# Editing an antibody Fv against a Duganella RelE/ParE family toxin

The target is a type II toxin-antitoxin system RelE/ParE family toxin from Duganella, or possibly one domain of it.

Target sequence: MTLPITFDPAATADVVDAVHWYEGQRKGLGARFYAEMTRVVKLAAAHPLRYPLTQSDIRRISLHRFPYSIYFRVEPKRLVVLAVFHARRNPSRLTP

Starting Fv, numbered sequentially along each chain: VH: QVQLQQSGAELARPGASVKLSCKATGYNFTTRAIQWVKQRPGQGMEWIGAIYPANGDARYTQKFKGKATLTADKSSSTAFMQLRSLASEDSAVYYCARFVWGFFPSHGDYWGQGTTLTVSS VL: QAVVTQESALTTSPGETVTLTCRSSTGAITDDNFVNWVQEKPDHLFTGLIGGDSFRFPGVPARFSGSLIGDKAALTITGAQTEDEAIYFCALLNIRDAVFGGGTKLTVL

Structure prediction before any mutation:
Amino acid sequence: MTLPITFDPAATADVVDAVHWYEGQRKGLGARFYAEMTRVVKLAAAHPLRYPLTQSDIRRISLHRFPYSIYFRVEPKRLVVLAVFHARRNPSRLTP
Amino acid sequence: QVQLQQSGAELARPGASVKLSCKATGYNFTTRAIQWVKQRPGQGMEWIGAIYPANGDARYTQKFKGKATLTADKSSSTAFMQLRSLASEDSAVYYCARFVWGFFPSHGDYWGQGTTLTVSS
Amino acid sequence: QAVVTQESALTTSPGETVTLTCRSSTGAITDDNFVNWVQEKPDHLFTGLIGGDSFRFPGVPARFSGSLIGDKAALTITGAQTEDEAIYFCALLNIRDAVFGGGTKLTVL
């Protein structure tokens, strides 16, 4: 069963900043980021324990086409997105 | 232009409480957290916590849980920090700030001018 | 809790290249956090320099650069100037909190 998803205010701010930044790089790129971020969060909500712990009870799932990772906590009745961070290392490829 | 304007210096007695303010202008107050930082003379800086004005959610480092209370008033675009049970070690300069968290090169960090708190017996 | 360590003081000369470092006691500078750098000048004047390890904020002189070197973050000043005499703090920005280093006092003689 897929857990309901809640975004912490910090994570919402991360998403808004990332979407804005990508859209400033190329028209439509922010929308592509948002679409992949949404798909990846839903995948985490469907299989929450599949993804590795980073610290304490925080898990990470990475985007494929963007150099970002989503940090989340699994609660009994929901998945809480805590952060959406840019990866430190050079991004592999930006395919869009 | 983003600006964080802090309230003026405070003089307090041990055991009292004080409420410091930080008025934000030049951006949408509800879209970013306001961070609070303590700096004692000749020492480093300590992150106290953050207030998220959109929903009033606050986070604290463990040391400041029970000492500090962070709030925000959306109508005045003002963040507040209340410090209670004041002691001599609470004498410091307190900053509000808006830190860039992550990869956003078009943004900047913005710092208030600081509020000096002196706790004297 | 992580402790973030910086050199307490460094001395350089105008025109020299100097590198300030920032290290976590727990090895916590990872792909899951970021390092910001801030400059403090007299009378509590704070200027953000670098965010996201390496991104220079608008208006910051090009002589300032941020990088990761091994398990440390670094602030490099290429061609230091007398006005760069200041205290430099790094901040480790984690998922839910931030930890400041103790600050490095840079003297430019």

All structures and outcomes described here are model predictions, and none is an experimental measurement.

## Round 1

Under heavy-chain Phe103Tyr/light-chain Asn33Asp, predicted affinity for the target goes down. In the starting design, heavy-chain Phe103 (CDR-H3) packs against target Trp21 and His86, while light-chain Asn33 (CDR-L1) hydrogen-bonds to target Arg88. The edits add a hydroxyl and a negative charge, but the variant cannot be placed reliably, so the cause is unresolved. Neither is kept.

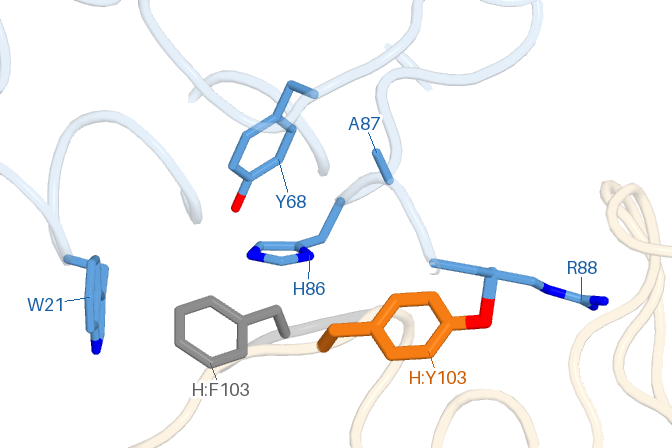
Heavy-chain Phe103Tyr is shown with target Trp21, His86 and Arg88, with the old side chain gray, the new one orange and target residues blue. Throughout, dashed lines are the polar contacts of just the one model drawn; the discussion ignores those that don't recur across predictions.

## Round 2

Grafting light-chain Asn33Gln/Val35Gln onto the starting design is predicted to loosen its grip on the target. Glutamine lengthens the amide that bonds to target Arg88 and replaces a CDR-L1 valine that only grazes that arginine. Either could disturb the loop, although no dependable pose emerges to test this. The starting design stands.

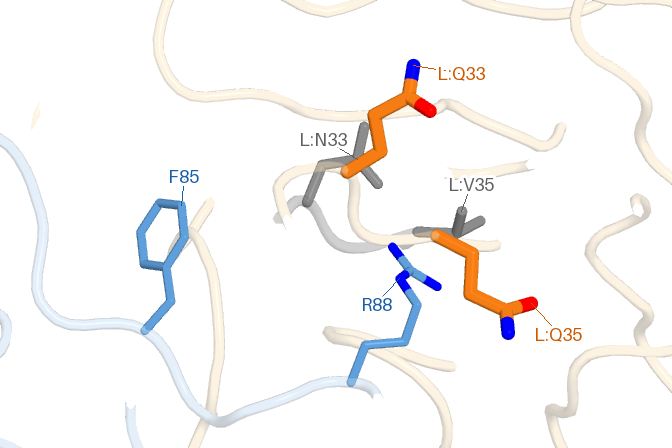
Light-chain Asn33Gln/Val35Gln is shown with target Phe85 and Arg88.

## Round 3

Relative to the starting design, heavy-chain Phe103Ser/Phe104Pro is predicted to bind better. The pose shifts. Heavy-chain Ser103 only brushes target Asp17 and His86, while position 104 leaves target Asp17 and Ala18 to pack, as proline, against Trp21, Tyr68 and His86.

Heavy-chain Gly102 now pairs backbone to backbone with target His86, and heavy-chain Ser106 hydrogen-bonds to target Trp21. Light-chain Arg96 moves away from target Arg73 and bonds to the target Ala10 backbone, though heavy-chain Tyr52 loses target Pro9. Shedding the bulky rings plausibly lets CDR-H3 settle closer. Both edits are carried forward.

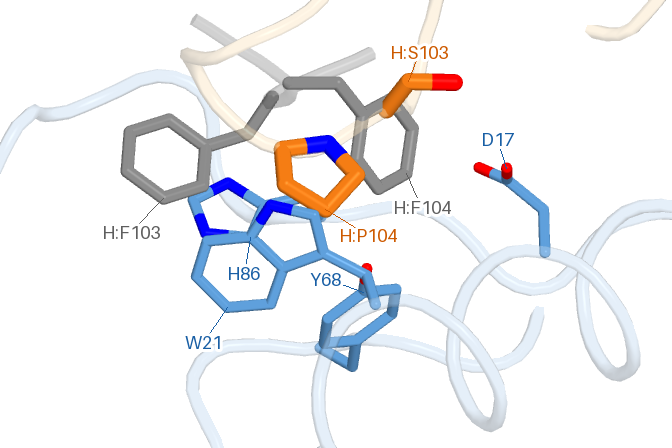
Heavy-chain Phe103Ser/Phe104Pro is shown with target Asp17, Trp21, Tyr68 and His86, the earlier binder overlaid on the variant's pose.

## Round 4

Taken as a pair, light-chain Asp32Asn/Ile95Met appears to disfavor binding in the model. Light-chain Asp32 (CDR-L1) forms a salt bridge with target Arg60 and a hydrogen bond with target Tyr71. Neutral asparagine keeps only a hydrogen bond to that arginine and packing on target Thr54. In CDR-L3, methionine retains target Tyr71 but loses Ile58. Lost charge pairing and a poorer hydrophobic fit may both contribute, and the pair is dropped.

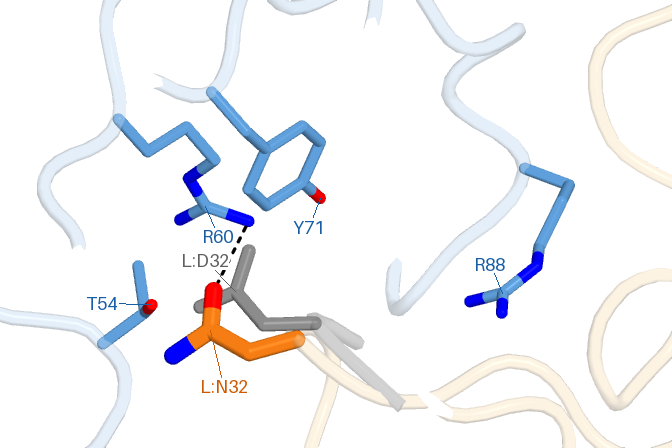
Light-chain Asp32Asn is shown with target Thr54, Arg60 and Tyr71.

## Round 5

For the light-chain Asn33Trp/Arg96Thr variant, we would expect much weaker binding than for the best design so far. Light-chain Arg96 (CDR-L3) bridges to target Asp14, bonds to the Ala10 backbone and packs on Ala10 and Phe85. Threonine has neither its charge nor its reach, and tryptophan adds bulk beside target Arg88. No credible pose remains to separate these effects, and both edits are discarded.

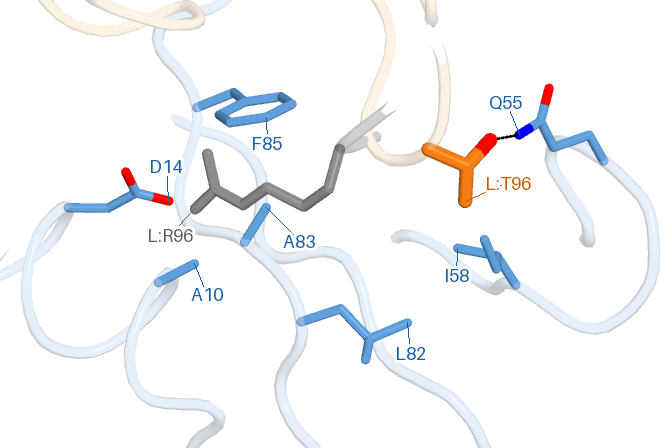
Light-chain Arg96Thr is shown with target Ala10, Asp14 and Phe85.

## Round 6

Under heavy-chain Ser106Val/light-chain Asp53Glu, predicted affinity falls sharply. Valine lacks the hydroxyl with which heavy-chain Ser106 can bond to target Trp21. Glutamate preserves the CDR-L2 charge that pairs with target Arg88, but on a longer side chain. The variant's placement is too uncertain to show which matters, and neither edit is retained.

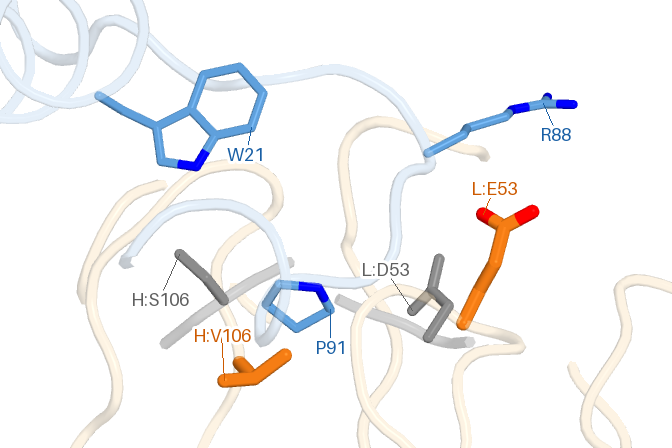
Heavy-chain Ser106Val/light-chain Asp53Glu is shown with target Trp21 and Arg88.

## Round 7

Grafting light-chain Asn33Asp/Ser54Gly onto the best design so far loosens its predicted grip. Although its charge might seem to suit target Arg88, light-chain Asp33 makes no salt bridge and loses the backbone hydrogen bond to that residue. Glycine gives up faint CDR-L2 contacts with target Arg88 and Arg93. Light-chain Asp32 also loses its bond to target Tyr71, suggesting that CDR-L1 is unsettled. The pair is set aside.

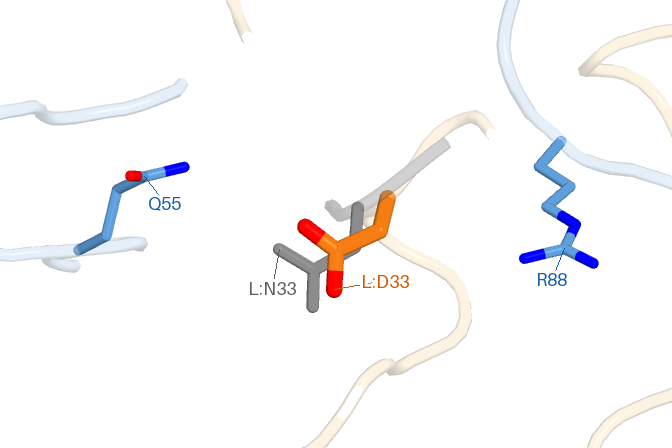
Light-chain Asn33Asp is shown with target Gln55 and Arg88.

## Round 8

Relative to the best design so far, heavy-chain Tyr52Leu/Ser106Val probably binds far worse, according to the model. Leucine replaces the CDR-H2 ring resting on target Ala10, and valine again removes the hydroxyl near target Trp21. No reliable pose is found. The resemblance to round 6 casts suspicion on valine, though it is never tested alone. Neither edit is kept.

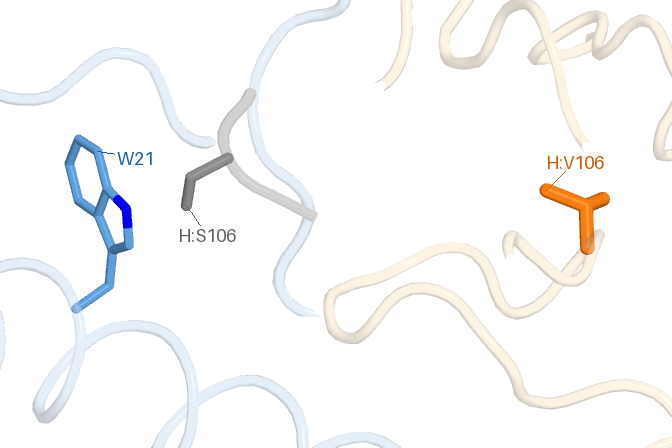
Heavy-chain Ser106Val is shown with target Trp21, the variant overlaid on the earlier design's pose.

## Round 9

Taken together, heavy-chain Asn55Ser/His107Arg appears to favor binding in the model. Serine preserves the CDR-H2 packing on target Pro9. In CDR-H3, histidine only skims target Asp17 and Trp21, whereas arginine forms a salt bridge with the former and packs against the latter. A long, positive side chain suits this mix of acid and aromatic ring and may explain the gain, though its effect is not isolated. Both edits are carried forward.

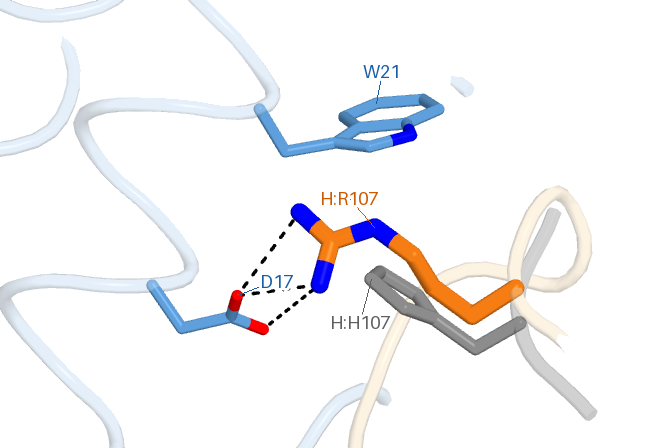
Heavy-chain His107Arg is shown with target Asp17 and Trp21.

## Round 10

For heavy-chain Pro104Tyr/light-chain Asp31Glu, we would expect stronger binding than for the best design so far. The pose shifts again. Heavy-chain Tyr104 gives up proline's contacts with target Trp21 and Tyr68, packs on Phe85, His86 and Pro96, and hydrogen-bonds to the His86 backbone. Backbone pairing with target His86 passes from heavy-chain Gly102 to Ser103, and heavy-chain Pro105 gains target Thr95.

Tyrosine's broad ring and polar tip appear to suit this patch. Light-chain position 31 (CDR-L1) is marginal with either acid, although an indirect contribution cannot be excluded. Both edits are adopted.

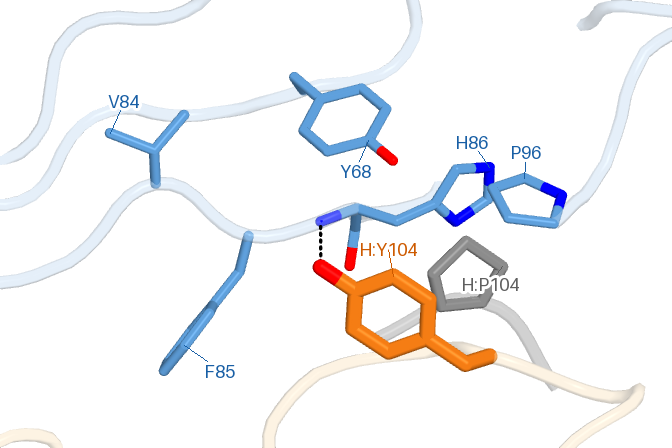
Heavy-chain Pro104Tyr is shown with target Phe85, His86 and Pro96, the earlier binder overlaid on the variant's pose.

## Round 11

Under heavy-chain Ser55Leu/Ser106Gln, predicted affinity goes down. Leucine adds target Thr12 to the existing contact with Pro9. However, heavy-chain Ser106 now bonds to the target Pro96 backbone, and glutamine merely packs there, while heavy-chain Pro105 loses target Thr95. A short polar side chain seems to fit position 106 better. The edits are not kept.

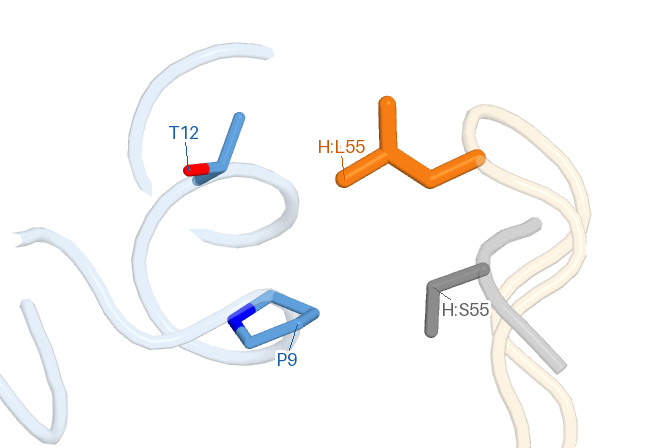
Heavy-chain Ser55Leu is shown with target Pro9 and Thr12.

## Round 12

Grafting heavy-chain Ser103Thr/light-chain Phe34Leu onto the best design so far greatly loosens its predicted grip. The pose shifts, and heavy-chain Thr103 packs on target Asp17 instead of pairing with His86. Light-chain Leu34 (CDR-L1) keeps target Phe85 but loses Tyr71. Heavy-chain Tyr104 and Ser106 also lose their bonds to the target backbone. Added branching or the missing ring may displace CDR-H3, and new packing elsewhere does not compensate. Both edits are dropped.

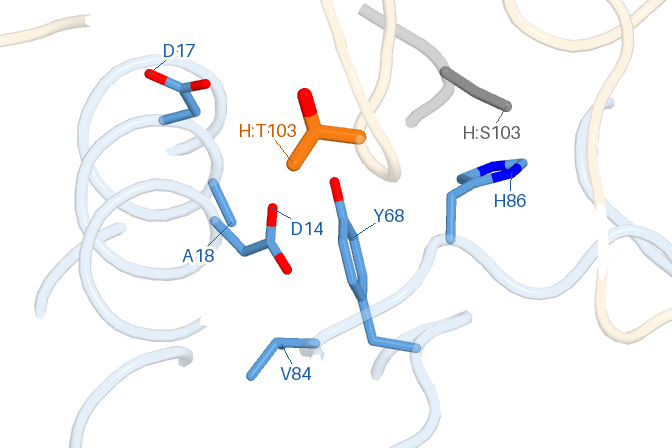
Heavy-chain Ser103Thr is shown with target Asp17 and His86, the earlier binder overlaid on the variant's pose.

## Round 13

Relative to the best design so far, light-chain Phe55Tyr/Asn94Ser is predicted to bind worse. Either CDR-L2 ring packs on target Arg88, while the shorter serine in CDR-L3 nearly loses target Gln55. Light-chain Ile95 gains target Ala83, and light-chain Arg96 leaves target Arg73 and bonds to the Leu82 backbone. These mostly favorable contacts do not readily explain the decline. The pair is discarded.

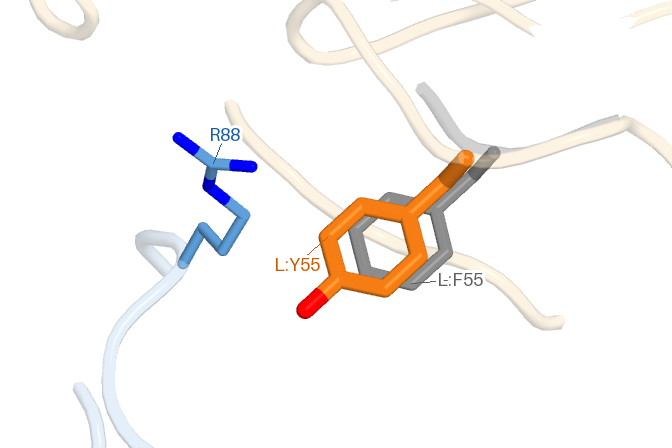
Light-chain Phe55Tyr is shown with target Arg88.

## Round 14

Taken as a pair, heavy-chain Gly102Arg/Tyr104Arg appears to disfavor binding in the model. Heavy-chain Arg102 packs on target Phe85 and takes over backbone pairing with His86 from heavy-chain Ser103. Heavy-chain Arg104 trades packing on target Phe85 and Pro96 for Trp21 and Tyr68, and bonds to Tyr22, His86 and the Pro96 backbone. The contacts are plentiful, but confining flexible, charged side chains among rings may cost more than it returns. Neither edit is retained.

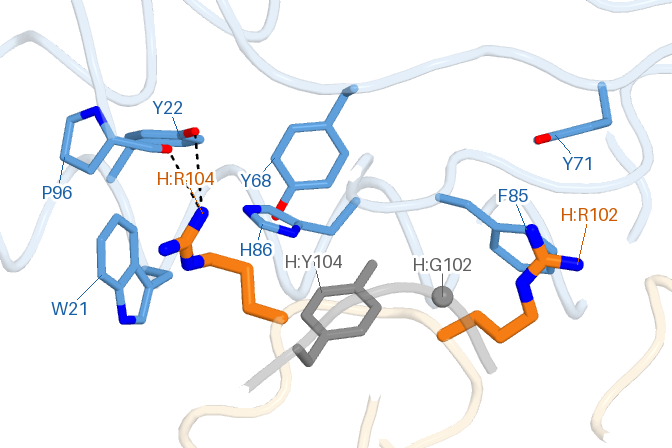
Heavy-chain Gly102Arg/Tyr104Arg is shown with target Trp21, Tyr22, Phe85, His86 and Pro96.

## Round 15

For heavy-chain Ser106Gln/light-chain Phe34Leu, we would expect far weaker binding than for the best design so far. Glutamine again forfeits the bond to target Pro96, and leucine again loses target Tyr71. Heavy-chain Tyr104 loses its bond to target His86 and its packing on Pro96. Both variants containing light-chain Leu34 fall steeply, which suggests that the phenylalanine ring matters. The best design so far stands.

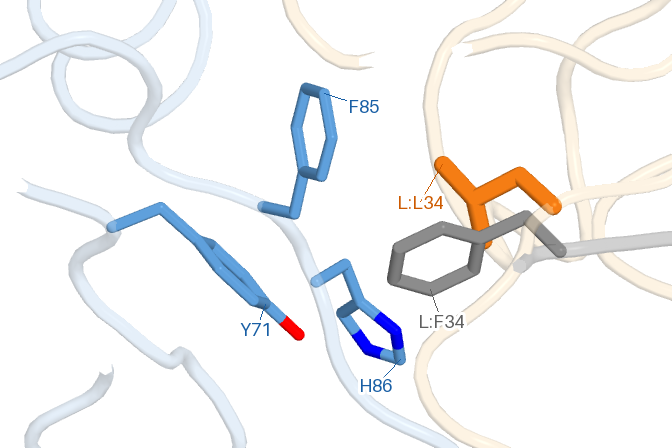
Light-chain Phe34Leu is shown with target Tyr71, Phe85 and His86.

## Round 16

Under heavy-chain Pro105His/light-chain Ile95Glu, predicted affinity drops steeply. Light-chain Ile95 sits among target Ile58, Tyr71, Leu82 and Phe85, a hydrophobic surface likely to penalize a carboxylate. Histidine removes the rigid CDR-H3 proline lying against target Thr95. With no trustworthy pose, either explanation remains an inference. Both edits are dropped.

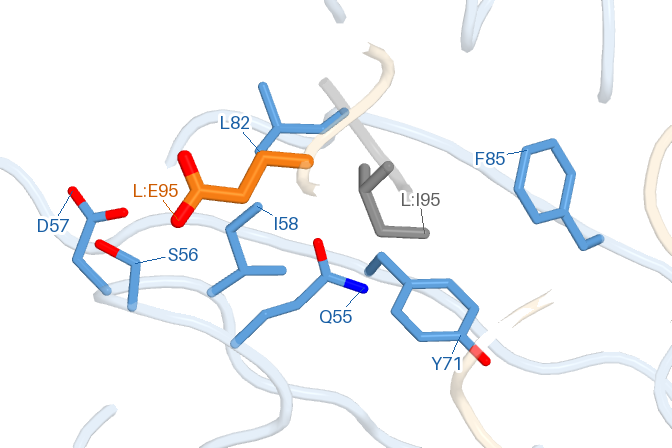
Heavy-chain Pro105His's companion edit, light-chain Ile95Glu, is shown with target Ile58, Tyr71, Leu82 and Phe85, the variant overlaid on the earlier design's pose.

## Round 17

Grafting light-chain Asn33Ser/Arg96Val onto the best design so far is predicted to loosen its grip greatly. Light-chain Asn33 now only grazes target Gln55, whereas serine bonds to it and, through its backbone, to target Arg88. Valine removes the like charge near target Arg73 but loses firm packing on Leu82. Heavy-chain Ser103 and Tyr104 lose their hydrogen bonds to target His86, so local gains may come at the expense of CDR-H3. Neither edit is kept.

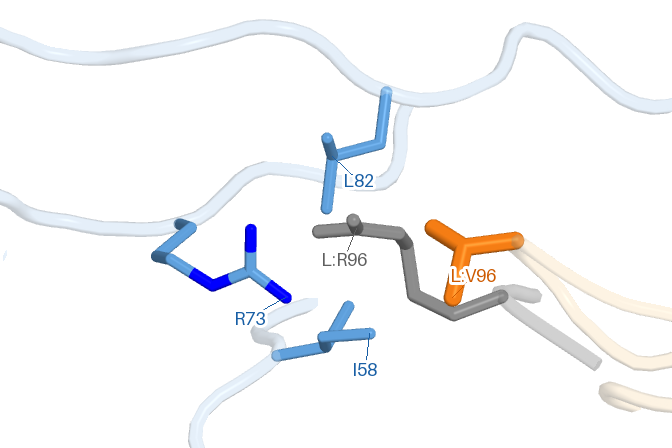
Light-chain Arg96Val is shown with target Ile58, Arg73 and Leu82.

## The final design and what the target favors

The best design overall comes from round 10 and carries heavy-chain Asn55Ser/Phe103Ser/Phe104Tyr/His107Arg and light-chain Asp31Glu. It is predicted to bind far better than the start, with moderate confidence in the modelled interface.

Final sequence: VH: QVQLQQSGAELARPGASVKLSCKATGYNFTTRAIQWVKQRPGQGMEWIGAIYPASGDARYTQKFKGKATLTADKSSSTAFMQLRSLASEDSAVYYCARFVWGSYPSRGDYWGQGTTLTVSS VL: QAVVTQESALTTSPGETVTLTCRSSTGAITEDNFVNWVQEKPDHLFTGLIGGDSFRFPGVPARFSGSLIGDKAALTITGAQTEDEAIYFCALLNIRDAVFGGGTKLTVL

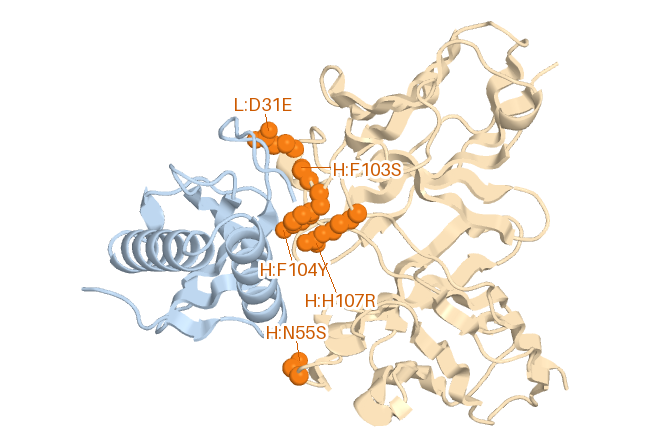
The final complex is shown with the target pale blue, the binder pale orange and side chains differing from the start as orange spheres.

Because every round combines edits, preferences at single positions are inferred. The predictions favor a CDR-H3 fitted against target Phe85, His86, Thr95 and Pro96. On the heavy chain, this means Trp101 against target Phe85, a small serine at 103 for backbone pairing, tyrosine at 104, proline at 105 and a short hydroxyl at 106. Heavy-chain Arg32 and Arg107 complement target Asp17, and heavy-chain Arg59 complements target Asp8.

On the light chain, the predictions favor an acid at 32 for target Arg60, an aromatic ring at 34 for target Tyr71 and Phe85, and a branched hydrophobe at 95 for the patch around target Ile58 and Leu82.

They disfavor valine or glutamine at heavy-chain 106, paired arginines at heavy-chain 102 and 104, leucine at light-chain 34 and an acid at light-chain 95. Every variant replacing light-chain Asn33 or Arg96 is also predicted to bind worse, even though the arginine lies near a like charge. Above all, the predictions favor preserving the CDR-H3 hydrogen bonds to target His86 and Pro96 over collecting extra contacts elsewhere.